The target was pyridoxal 5'-phosphate synthase from Actinomycetota, possibly just one domain of it.

Target sequence: MPRTATADKVDRDELLEFLRSRHRAVLTTFRADGSPQMFPVTCGLDAEGNIVVSTYPQRAKSHNARRDPRVSVCVLSDDWDGPYVQVDGRAEVLDMPEALDGLVEYYRGIAGEHPDWNEYREAMARQNKSLIRIRIERWGPVATGGFPPA

Starting design: GDEEIVELMNKLAAYVDKNGPDVVSEPLLIAAGGLQRLSNRSKDKKIQKRFDEILLAMNIENEEIIPKMLSMPPAEARKKAKEALKKLQ

A model of the two together, with the target as the first chain:
């Protein structure tokens, strides 16, 4: 059966609740010429309410975010036609060793407790992982696609 | 053992070399995730370095590998990686 589109305004607490359990997103950054560059990402939420993304310092998303910290994130549901929200914010790229605590928090939020956090920390450091930390500035409604309401 | 982990890593590397860095599929992500779990647990620096090189040759973000695989039991990770690599052959 065709579904009707919805758009629900949410406050910050409602937004954070929506984000807490959703980890599929599209991150939008900007190239040097100002054009957008988008990436599918696995995102998390830290205790301060920032959206976090694990990456490497040499990835395009990292280079773009360092040069121009303006970002947008479309956070999706696991179901294709489930609700989504656009979040706008400013990114900071944290490298090793500063990224390490944030990467632990990132993993815990997405996957739960690691059986050996020292093993995890060592691997992240060895692989030279970075963390993109996005301070949320504004957001749209929690919305679904569908037919216009009657 | 470690010998099997190296054999599986070589199969993954050969697949990536043959098909290029941009080919992504669920079996590929499962194979990479399972081997990442085994590599991260290994005390052998050569195994760790080998996997990190393979992972960086793939044009997928580490954050797109199935995250829970990094904490699954090693025997399960091994089984899933073996099954996934068979699907890629």
């Amino acid at each position: 059966m065709p579904r009707t589109a919805t758009a629900d305004k949410v406050d910050r607490d409602e937004l954070l609740e929506f984000l807490r359990s959703r980890h599929r997103a599209v991150l939008t950054t900007f190239r040097a010429d100002g054009s957008p560059q988008m990436f599918p990402v696995t995102c998390g939420l830290d205790a301060e309410g920032n959206i976090v993304v694990s990456t490497y310092p040499q990835r395009a998303k990292s280079h773009n975010a360092r040069r121009d910290p303006r970002v947008s994130v479309c956070v999706l549901s696991d179901d294709w036609d489930g609700p989504y929200v656009q979040v706008d914010g400013r990114a900071e790229v944290l490298d090793m060793p500063e990224a390490l605590d944030g990467l632990v928090e990132y993993y815990r939020g997405i996957a739960g407790e690691h059986p050996d956090w020292n093993e995890y920390r060592e691997a992240m450091a060895r692989q030279n992982k970075s963390l993109i930390r996005i301070r949320i500035e504004r957001w749209g409604p929690v919305a679904t696609g569908g037919f216009p309401p009657a | 053992g470690d010998e099997e982990i190296v054999e599986l890593m070589n199969k993954l590397a050969a697949y990536v070399d043959k098909n290029g860095p941009d080919v992504v599929s669920e079996p590929l992500l499962i194979a990479a995730g399972g081997l990442q779990r085994l590599s991260n647990r290994s005390k052998d620096k050569k195994i760790q370095k080998r996997f990190d090189e393979i992972l960086l040759a793939m044009n997928i973000e580490n954050e797109e590998i199935i995250p829970k695989m990094l904490s699954m039991p090693p025997a399960e990770a091994r089984k899933k990686a073996k099954e996934a690599l068979k699907k890629l052959q």

All structures and binding effects described here are computational predictions, not measurements.

The 89-residue minibinder began with helices 2 and 3 against one target helix, its Arg37 paired with Glu119 and its Asp52 with Arg126. A binder loop reached the target's Tyr56, Arg59 and Lys61, while helix 4 lay along the target's Tyr107, Ile110 and His114. Substitutions were always made in the binder, on the best design so far, called the baseline.

## Round 1: position 37

Arg37→Tyr produced a large predicted loss. Arginine had formed a salt bridge with the target's Glu119, which neutral tyrosine cannot do. The variant had no reliable docking pose, so that explanation is an inference.

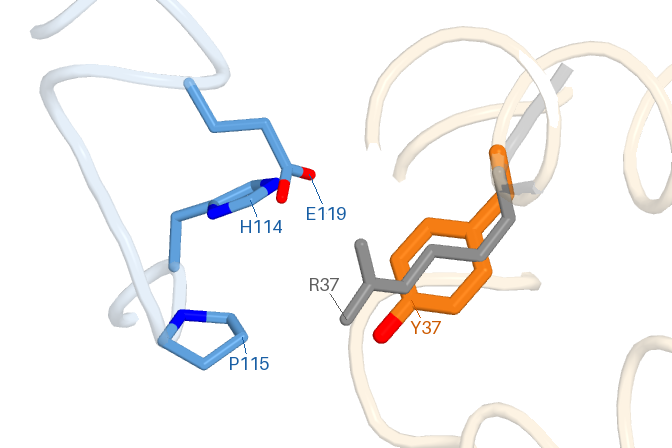
Arg37→Tyr overlaid on the earlier pose near His114, Pro115 and Glu119, with the old side chain gray, the new one orange and target residues blue. These views use one predicted model apiece and draw its polar contacts as dashes; some don't hold up in repeat predictions, and the text doesn't count them.

## Round 2: positions 36, 40 and 62

For Gln36→Phe, Asn40→Ser and Asn62→Val, the predicted effect was strongly negative. Asn40 had hydrogen-bonded to the target's Arg126, and Asn62 to its Tyr56. Shorter serine and nonpolar valine may have broken those links, but the variant could not be placed confidently.

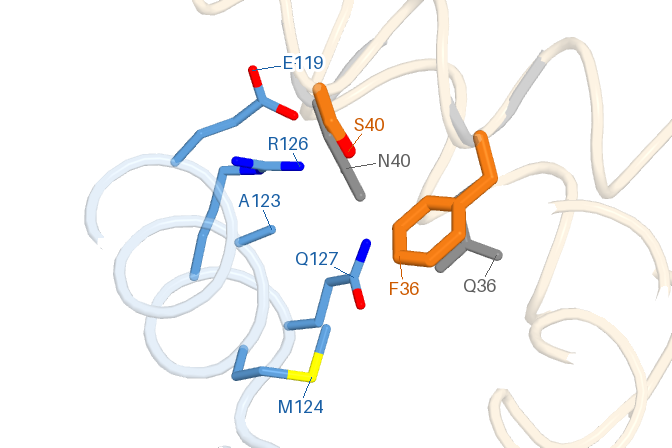
Asn40→Ser and Gln36→Phe overlaid on the earlier pose near the target's Ala123, Arg126 and Gln127.

## Round 3: positions 48, 64 and 71

Gln48→Glu, Glu64→Ile and Ser71→Tyr together brought a steep predicted loss. Little Ser71 had fitted against the target's Tyr107, His114 and Pro115, where a ring might lack room. With three substitutions and no dependable pose, the cause stayed open.

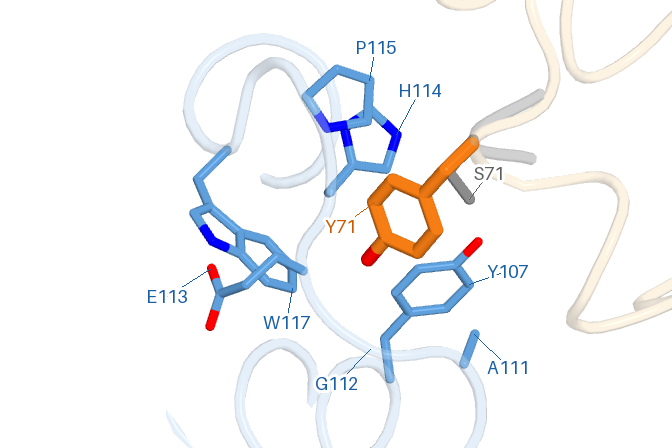
Ser71→Tyr overlaid on the earlier pose near the target's Tyr107, His114 and Pro115.

## Round 4: position 51

Phe51→Met gave a predicted gain and entered the baseline. Neither side chain, in helix 3, held a lasting contact with the target, but the backbones of binder Leu56 and Met58 gained hydrogen bonds to the target's Arg59. Flexible methionine may have let the helix and following loop settle differently.

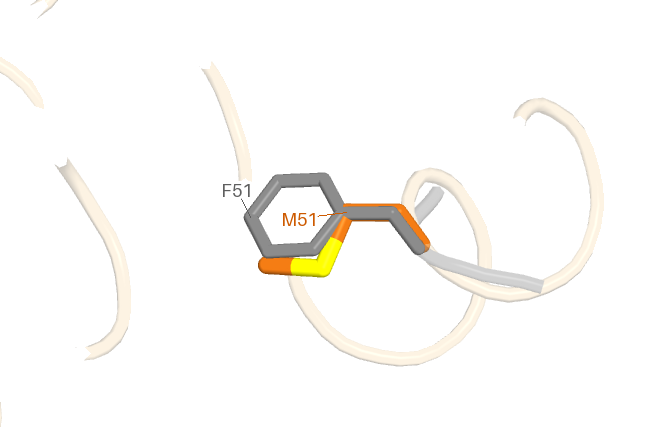
Phe51→Met, with no target residue close enough to draw.

## Round 5: position 58

With Met58→Ala, the predicted effect was sharply negative. This loop position lost its backbone hydrogen bond to the target's Arg59, although binder Asn59 picked up a bond to that arginine. Alanine has the same backbone, so methionine's side chain had probably helped position the loop.

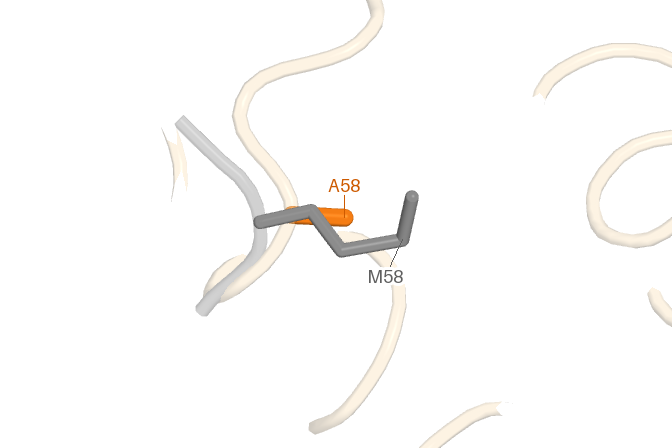
Met58→Ala, with no target residue near enough to show.

## Round 6: positions 36, 64 and 66

The predicted effect of Gln36→Glu, Glu64→Met and Ile66→Val was positive, and all three were carried forward. Glu36 hydrogen-bonded to the target's Gln127, which glutamine had only grazed. Met64 packed against the target's Thr42 and Ile110, a plausible home for a nonpolar chain, while Val66 made no persistent contact. Binder Arg41 also gained a salt bridge to the target's Glu119. This round could not divide the credit.

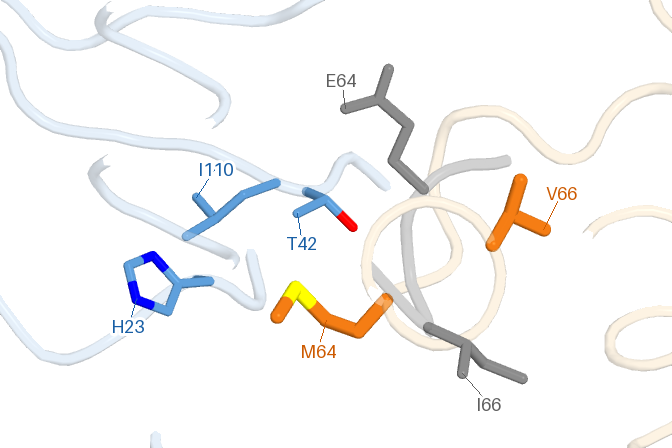
Glu64→Met and Ile66→Val near the target's His23, Thr42 and Ile110, with the old binder overlaid on the new pose.

## Round 7: position 39

Ser39→Gln led to a large predicted loss. The helix 2 serine had no regular target contact and the variant no trustworthy pose, so the contacts offered no explanation.

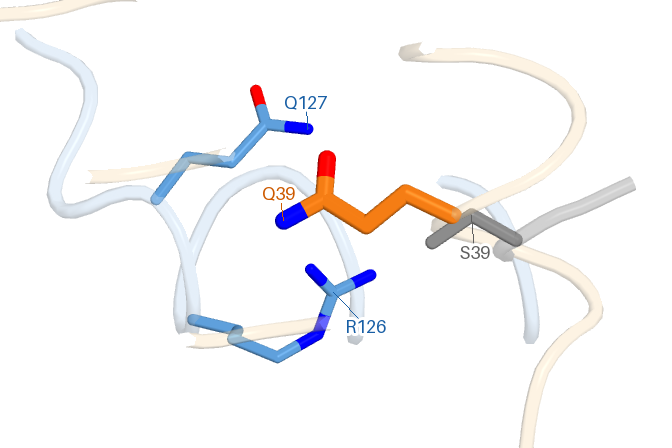
Ser39→Gln near the target's Arg126 and Gln127.

## Round 8: positions 55, 62 and 64

A heavy predicted loss followed Leu55→Asn, Asn62→Leu and Met64→Ile. In the baseline, Asn62 lay against the target's Pro40 and Val41, its backbone bonded to Thr42; leucine kept none of this. Ile64 traded methionine's packing for a backbone bond to the target's Thr42, and position 55 stayed marginal. Weaker contact with this target strand may have contributed.

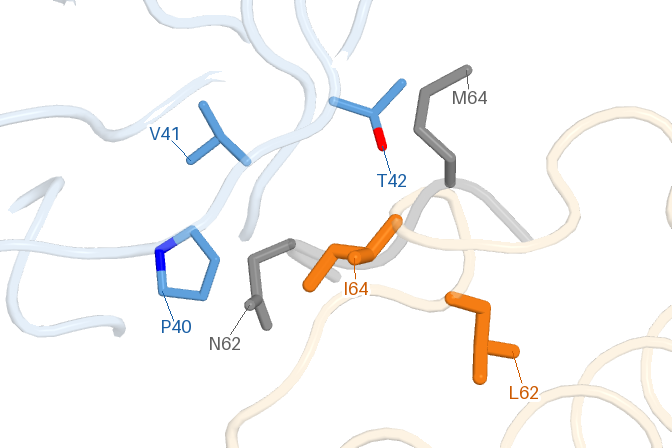
Met64→Ile and Asn62→Leu near the target's Pro40, Val41 and Thr42, with the old binder overlaid on the new pose.

## Round 9: position 70

For Leu70→Ile, the predicted effect was strongly negative. Isoleucine still rested on the target's Tyr107, but the backbone hydrogen bond to its His114 disappeared. Branching closer to the backbone may have shifted the end of helix 4.

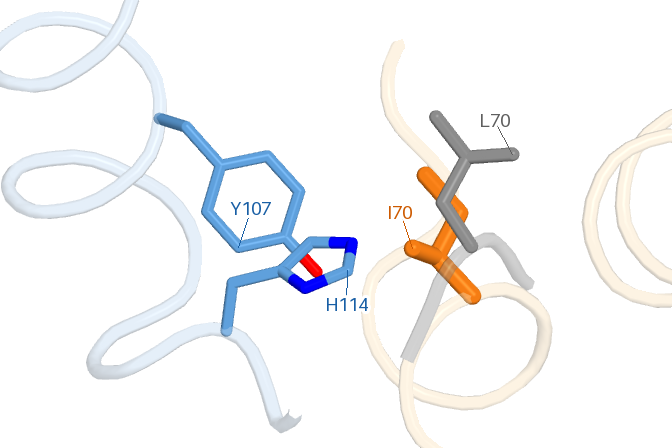
Leu70→Ile beside the target's Tyr107 and His114.

## Round 10: positions 63, 64 and 67

Glu63→Met, Met64→Gln and Pro67→Leu left predicted binding about level, and the baseline stood. Leu67 added packing on the target's Tyr106, Gln64 lost touch with its Ile110, and position 63 still only brushed its Thr42. Opposing effects may have cancelled.

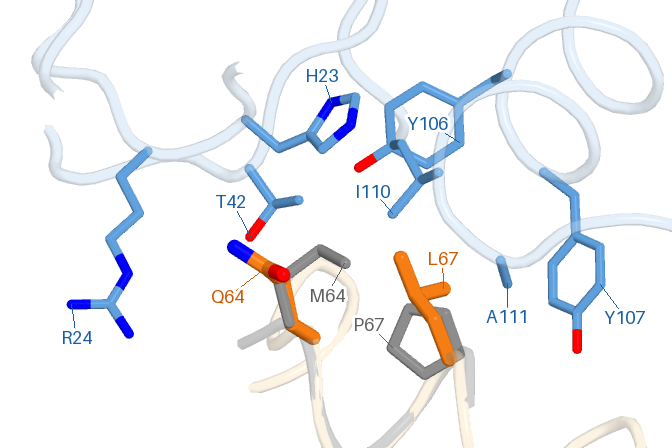
Pro67→Leu and Met64→Gln near the target's Thr42, Tyr106, Tyr107 and Ile110.

## Round 11: positions 39, 56 and 67

Ser39→Glu, Leu56→Tyr and Pro67→Ile amounted to a predicted loss. Glu39 formed a salt bridge with the target's Arg126, and the new tyrosine shifted packing from the target's Gln58 to its Arg59. Ile67 reached the target's Tyr106 but lacked the backbone bond to Tyr107, and binder Met58 lost its bond to Arg59. Those missing bonds may have outweighed the new charge pair.

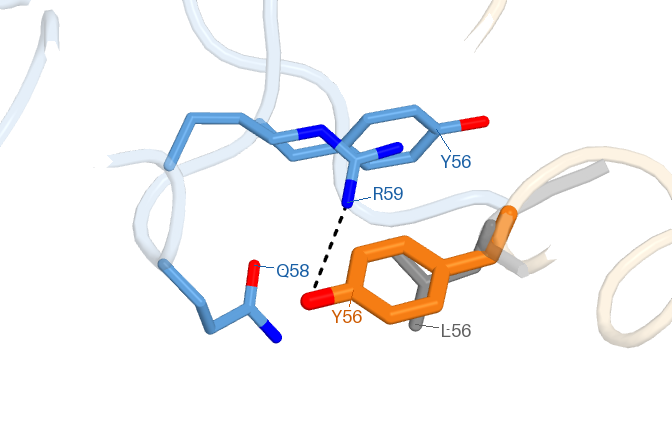
Leu56→Tyr beside the target's Tyr56, Gln58 and Arg59.

## Round 12: position 56

The predicted effect of Leu56→Arg was severely negative. Leucine, in helix 3, had packed against the target's Tyr56 and Gln58 and bonded through its backbone to Arg59. Arginine hardly engaged this patch, perhaps repelled by the like charge of Arg59.

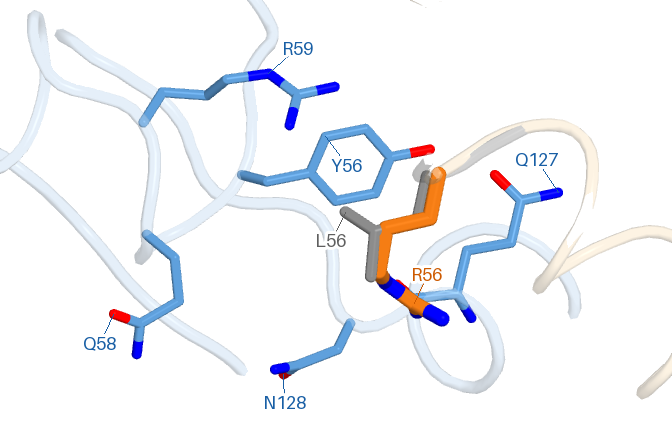
Leu56→Arg near the target's Tyr56, Gln58 and Arg59.

## Round 13: position 48

Gln48→Val resulted in a large predicted loss. Both side chains leaned on the target's Arg126, so local contacts explained little. Binder Asn40, Asp52 and Ser71 each lost some packing, suggesting that valine, a poorer helix former, disturbed the wider fit.

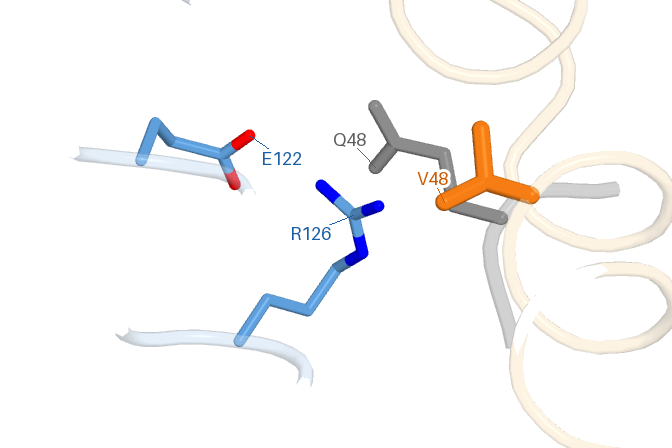
Gln48→Val beside the target's Glu122 and Arg126.

## Round 14: positions 37, 52 and 58

Combining Arg37→Gln, Asp52→Glu and Met58→Phe had a strongly negative predicted effect. No credible pose emerged. Glutamine removed the charge facing the target's Glu119, glutamate lengthened the partner of its Arg126, and phenylalanine altered the loop at its Arg59. Any of these could have mattered.

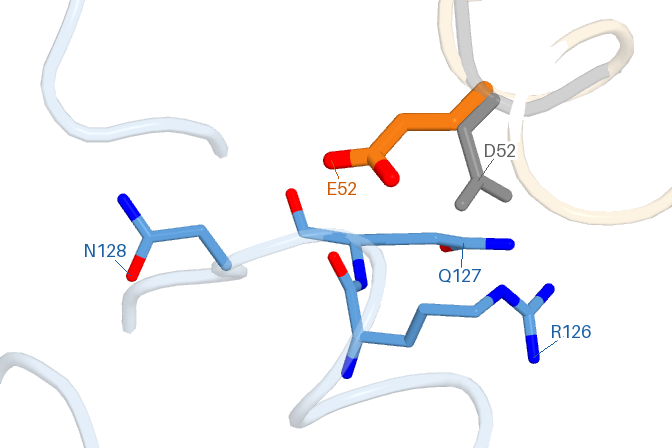
Asp52→Glu overlaid on the earlier pose near the target's Arg126, Gln127 and Asn128.

## Round 15: position 64

Met64→Glu, a return to the starting residue, gave a predicted loss. Glutamate still packed on the target's Thr42 and Ile110 and also reached its His23, so the cost may have come from placing a charge beside Ile110. This supported a contribution from methionine in round 6.

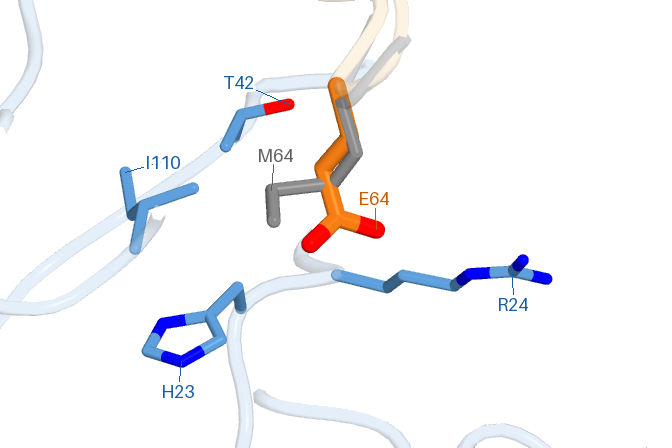
Met64→Glu near the target's His23, Thr42 and Ile110.

## Round 16: position 62

The predicted effect was negative for Asn62→Phe. The ring kept contact with the target's Pro40 and Val41, but the backbone bond to Thr42 went, and binder Met64 slipped off the target's Ile110. Compact, polar asparagine seemed to suit this loop better than the nonpolar residues tried.

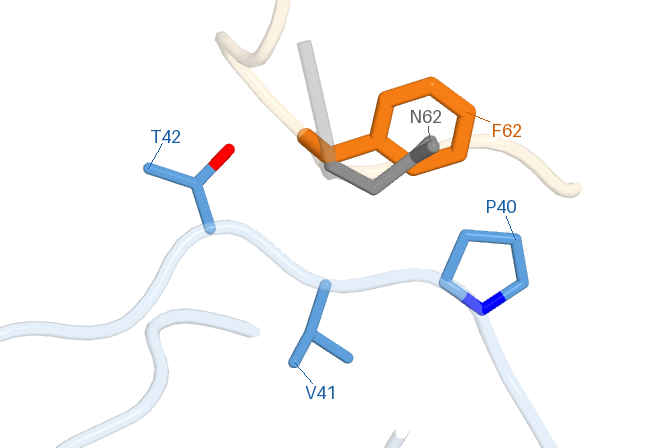
Asn62→Phe beside the target's Pro40, Val41 and Thr42.

## Round 17: position 59

Asn59→Val caused a large predicted loss. Both residues merely skimmed the target's Arg59, leaving the result largely unexplained. Asparagine tolerates backbone angles that valine resists, which may matter in this loop.

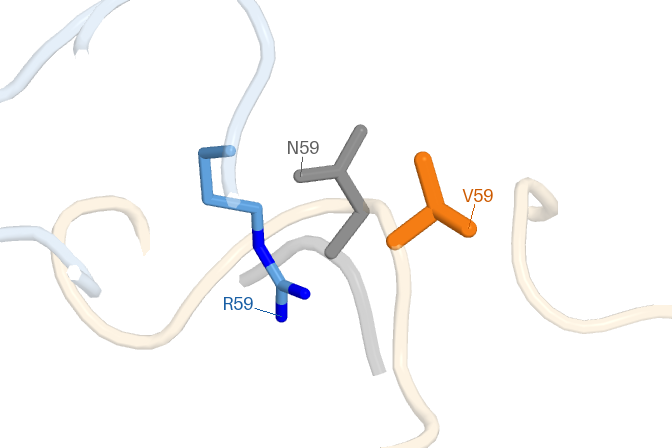
Asn59→Val near the target's Arg59.

## Round 18: position 67

Pro67→Leu, made alone, yielded a predicted gain and joined the baseline. Leucine kept proline's contacts with the target's Tyr107 and Ile110, backbone bond included, and extended to Tyr106, probably filling this hydrophobic patch better. Binder Glu61 gave up its salt bridge to the target's Arg59 but formed a backbone-to-backbone bond with Thr42. The other substitutions in round 10 had apparently masked the benefit.

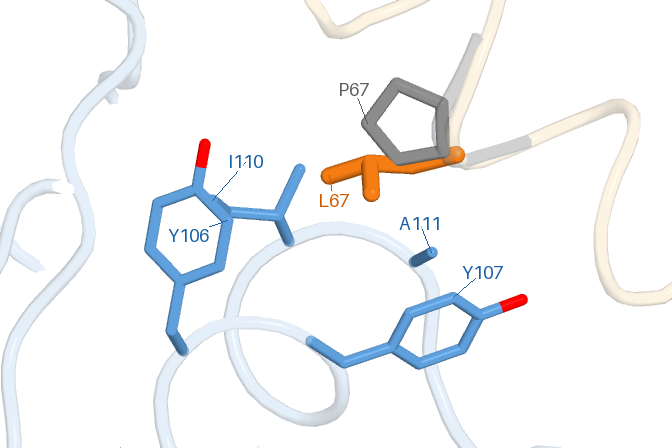
Pro67→Leu against the target's Tyr106, Tyr107, Ile110 and Ala111.

## Round 19: positions 36, 52 and 61

For Glu36→Val, Asp52→Gln and Glu61→Tyr, the predicted loss was large. Val36 lost the hydrogen bond to the target's Gln127, while Gln52 and Tyr61 lost the salt bridges to its Arg126 and Lys61, respectively. Removing these acids together was the likely cause, though their shares were not separated.

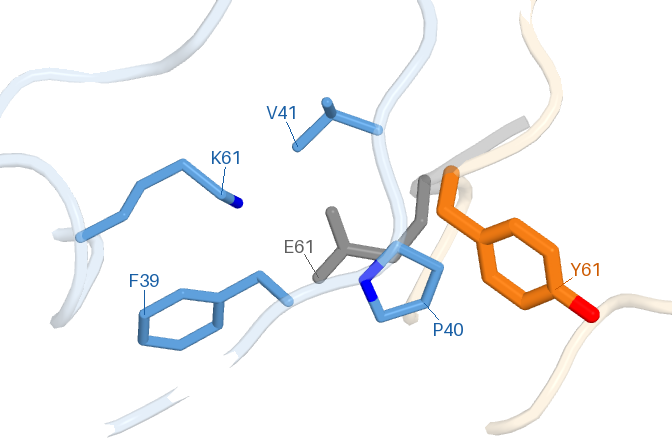
Glu61→Tyr near the target's Pro40, Val41 and Lys61.

## The best design and what the target favors

The best design came from round 18 and carried Gln36→Glu, Phe51→Met, Glu64→Met, Ile66→Val and Pro67→Leu. Its interface was confidently modelled, and its predicted gain over the start was large.

Final design: GDEEIVELMNKLAAYVDKNGPDVVSEPLLIAAGGLERLSNRSKDKKIQKRMDEILLAMNIENEMIVLKMLSMPPAEARKKAKEALKKLQ

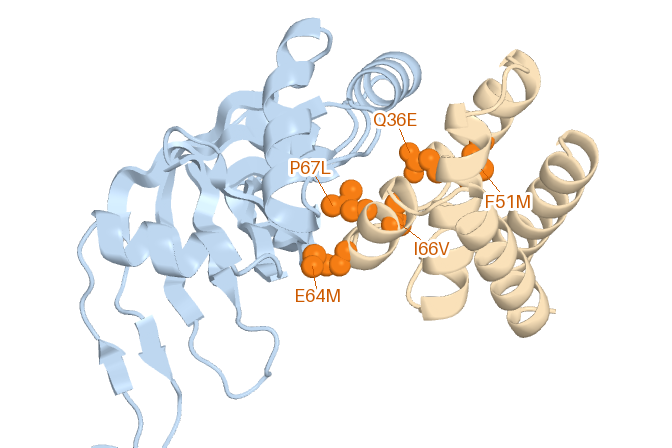
The final complex, with the target pale blue, the binder pale orange and side chains that differ from the start as orange spheres.

The predictions favor nonpolar side chains along binder helix 4: leucine at 67 against the target's Tyr106, Tyr107 and Ile110, leucine at 70 against its Tyr107, and methionine at 64, which ended up on its His23. Leu56 suits the target's Tyr56, while Met51, Met58, Asn59 and Asn62 appear to shape the binder where it meets the target's Arg59 and Thr42.

They also favor complementary charges: binder Arg37 and Arg41 facing Glu119, Asp52 facing Arg126, and Glu61 facing Lys61, with Glu36 and Asn40 hydrogen-bonding to the target's Gln127 and Arg126. Of these positions, only 37 was tested alone.

The predictions argue against removing those charges, putting arginine at 56 or glutamate at 64, and using large nonpolar residues at 62. They also disfavor glutamine at 39, alanine at 58, valine at 48 or 59, and isoleucine at 70.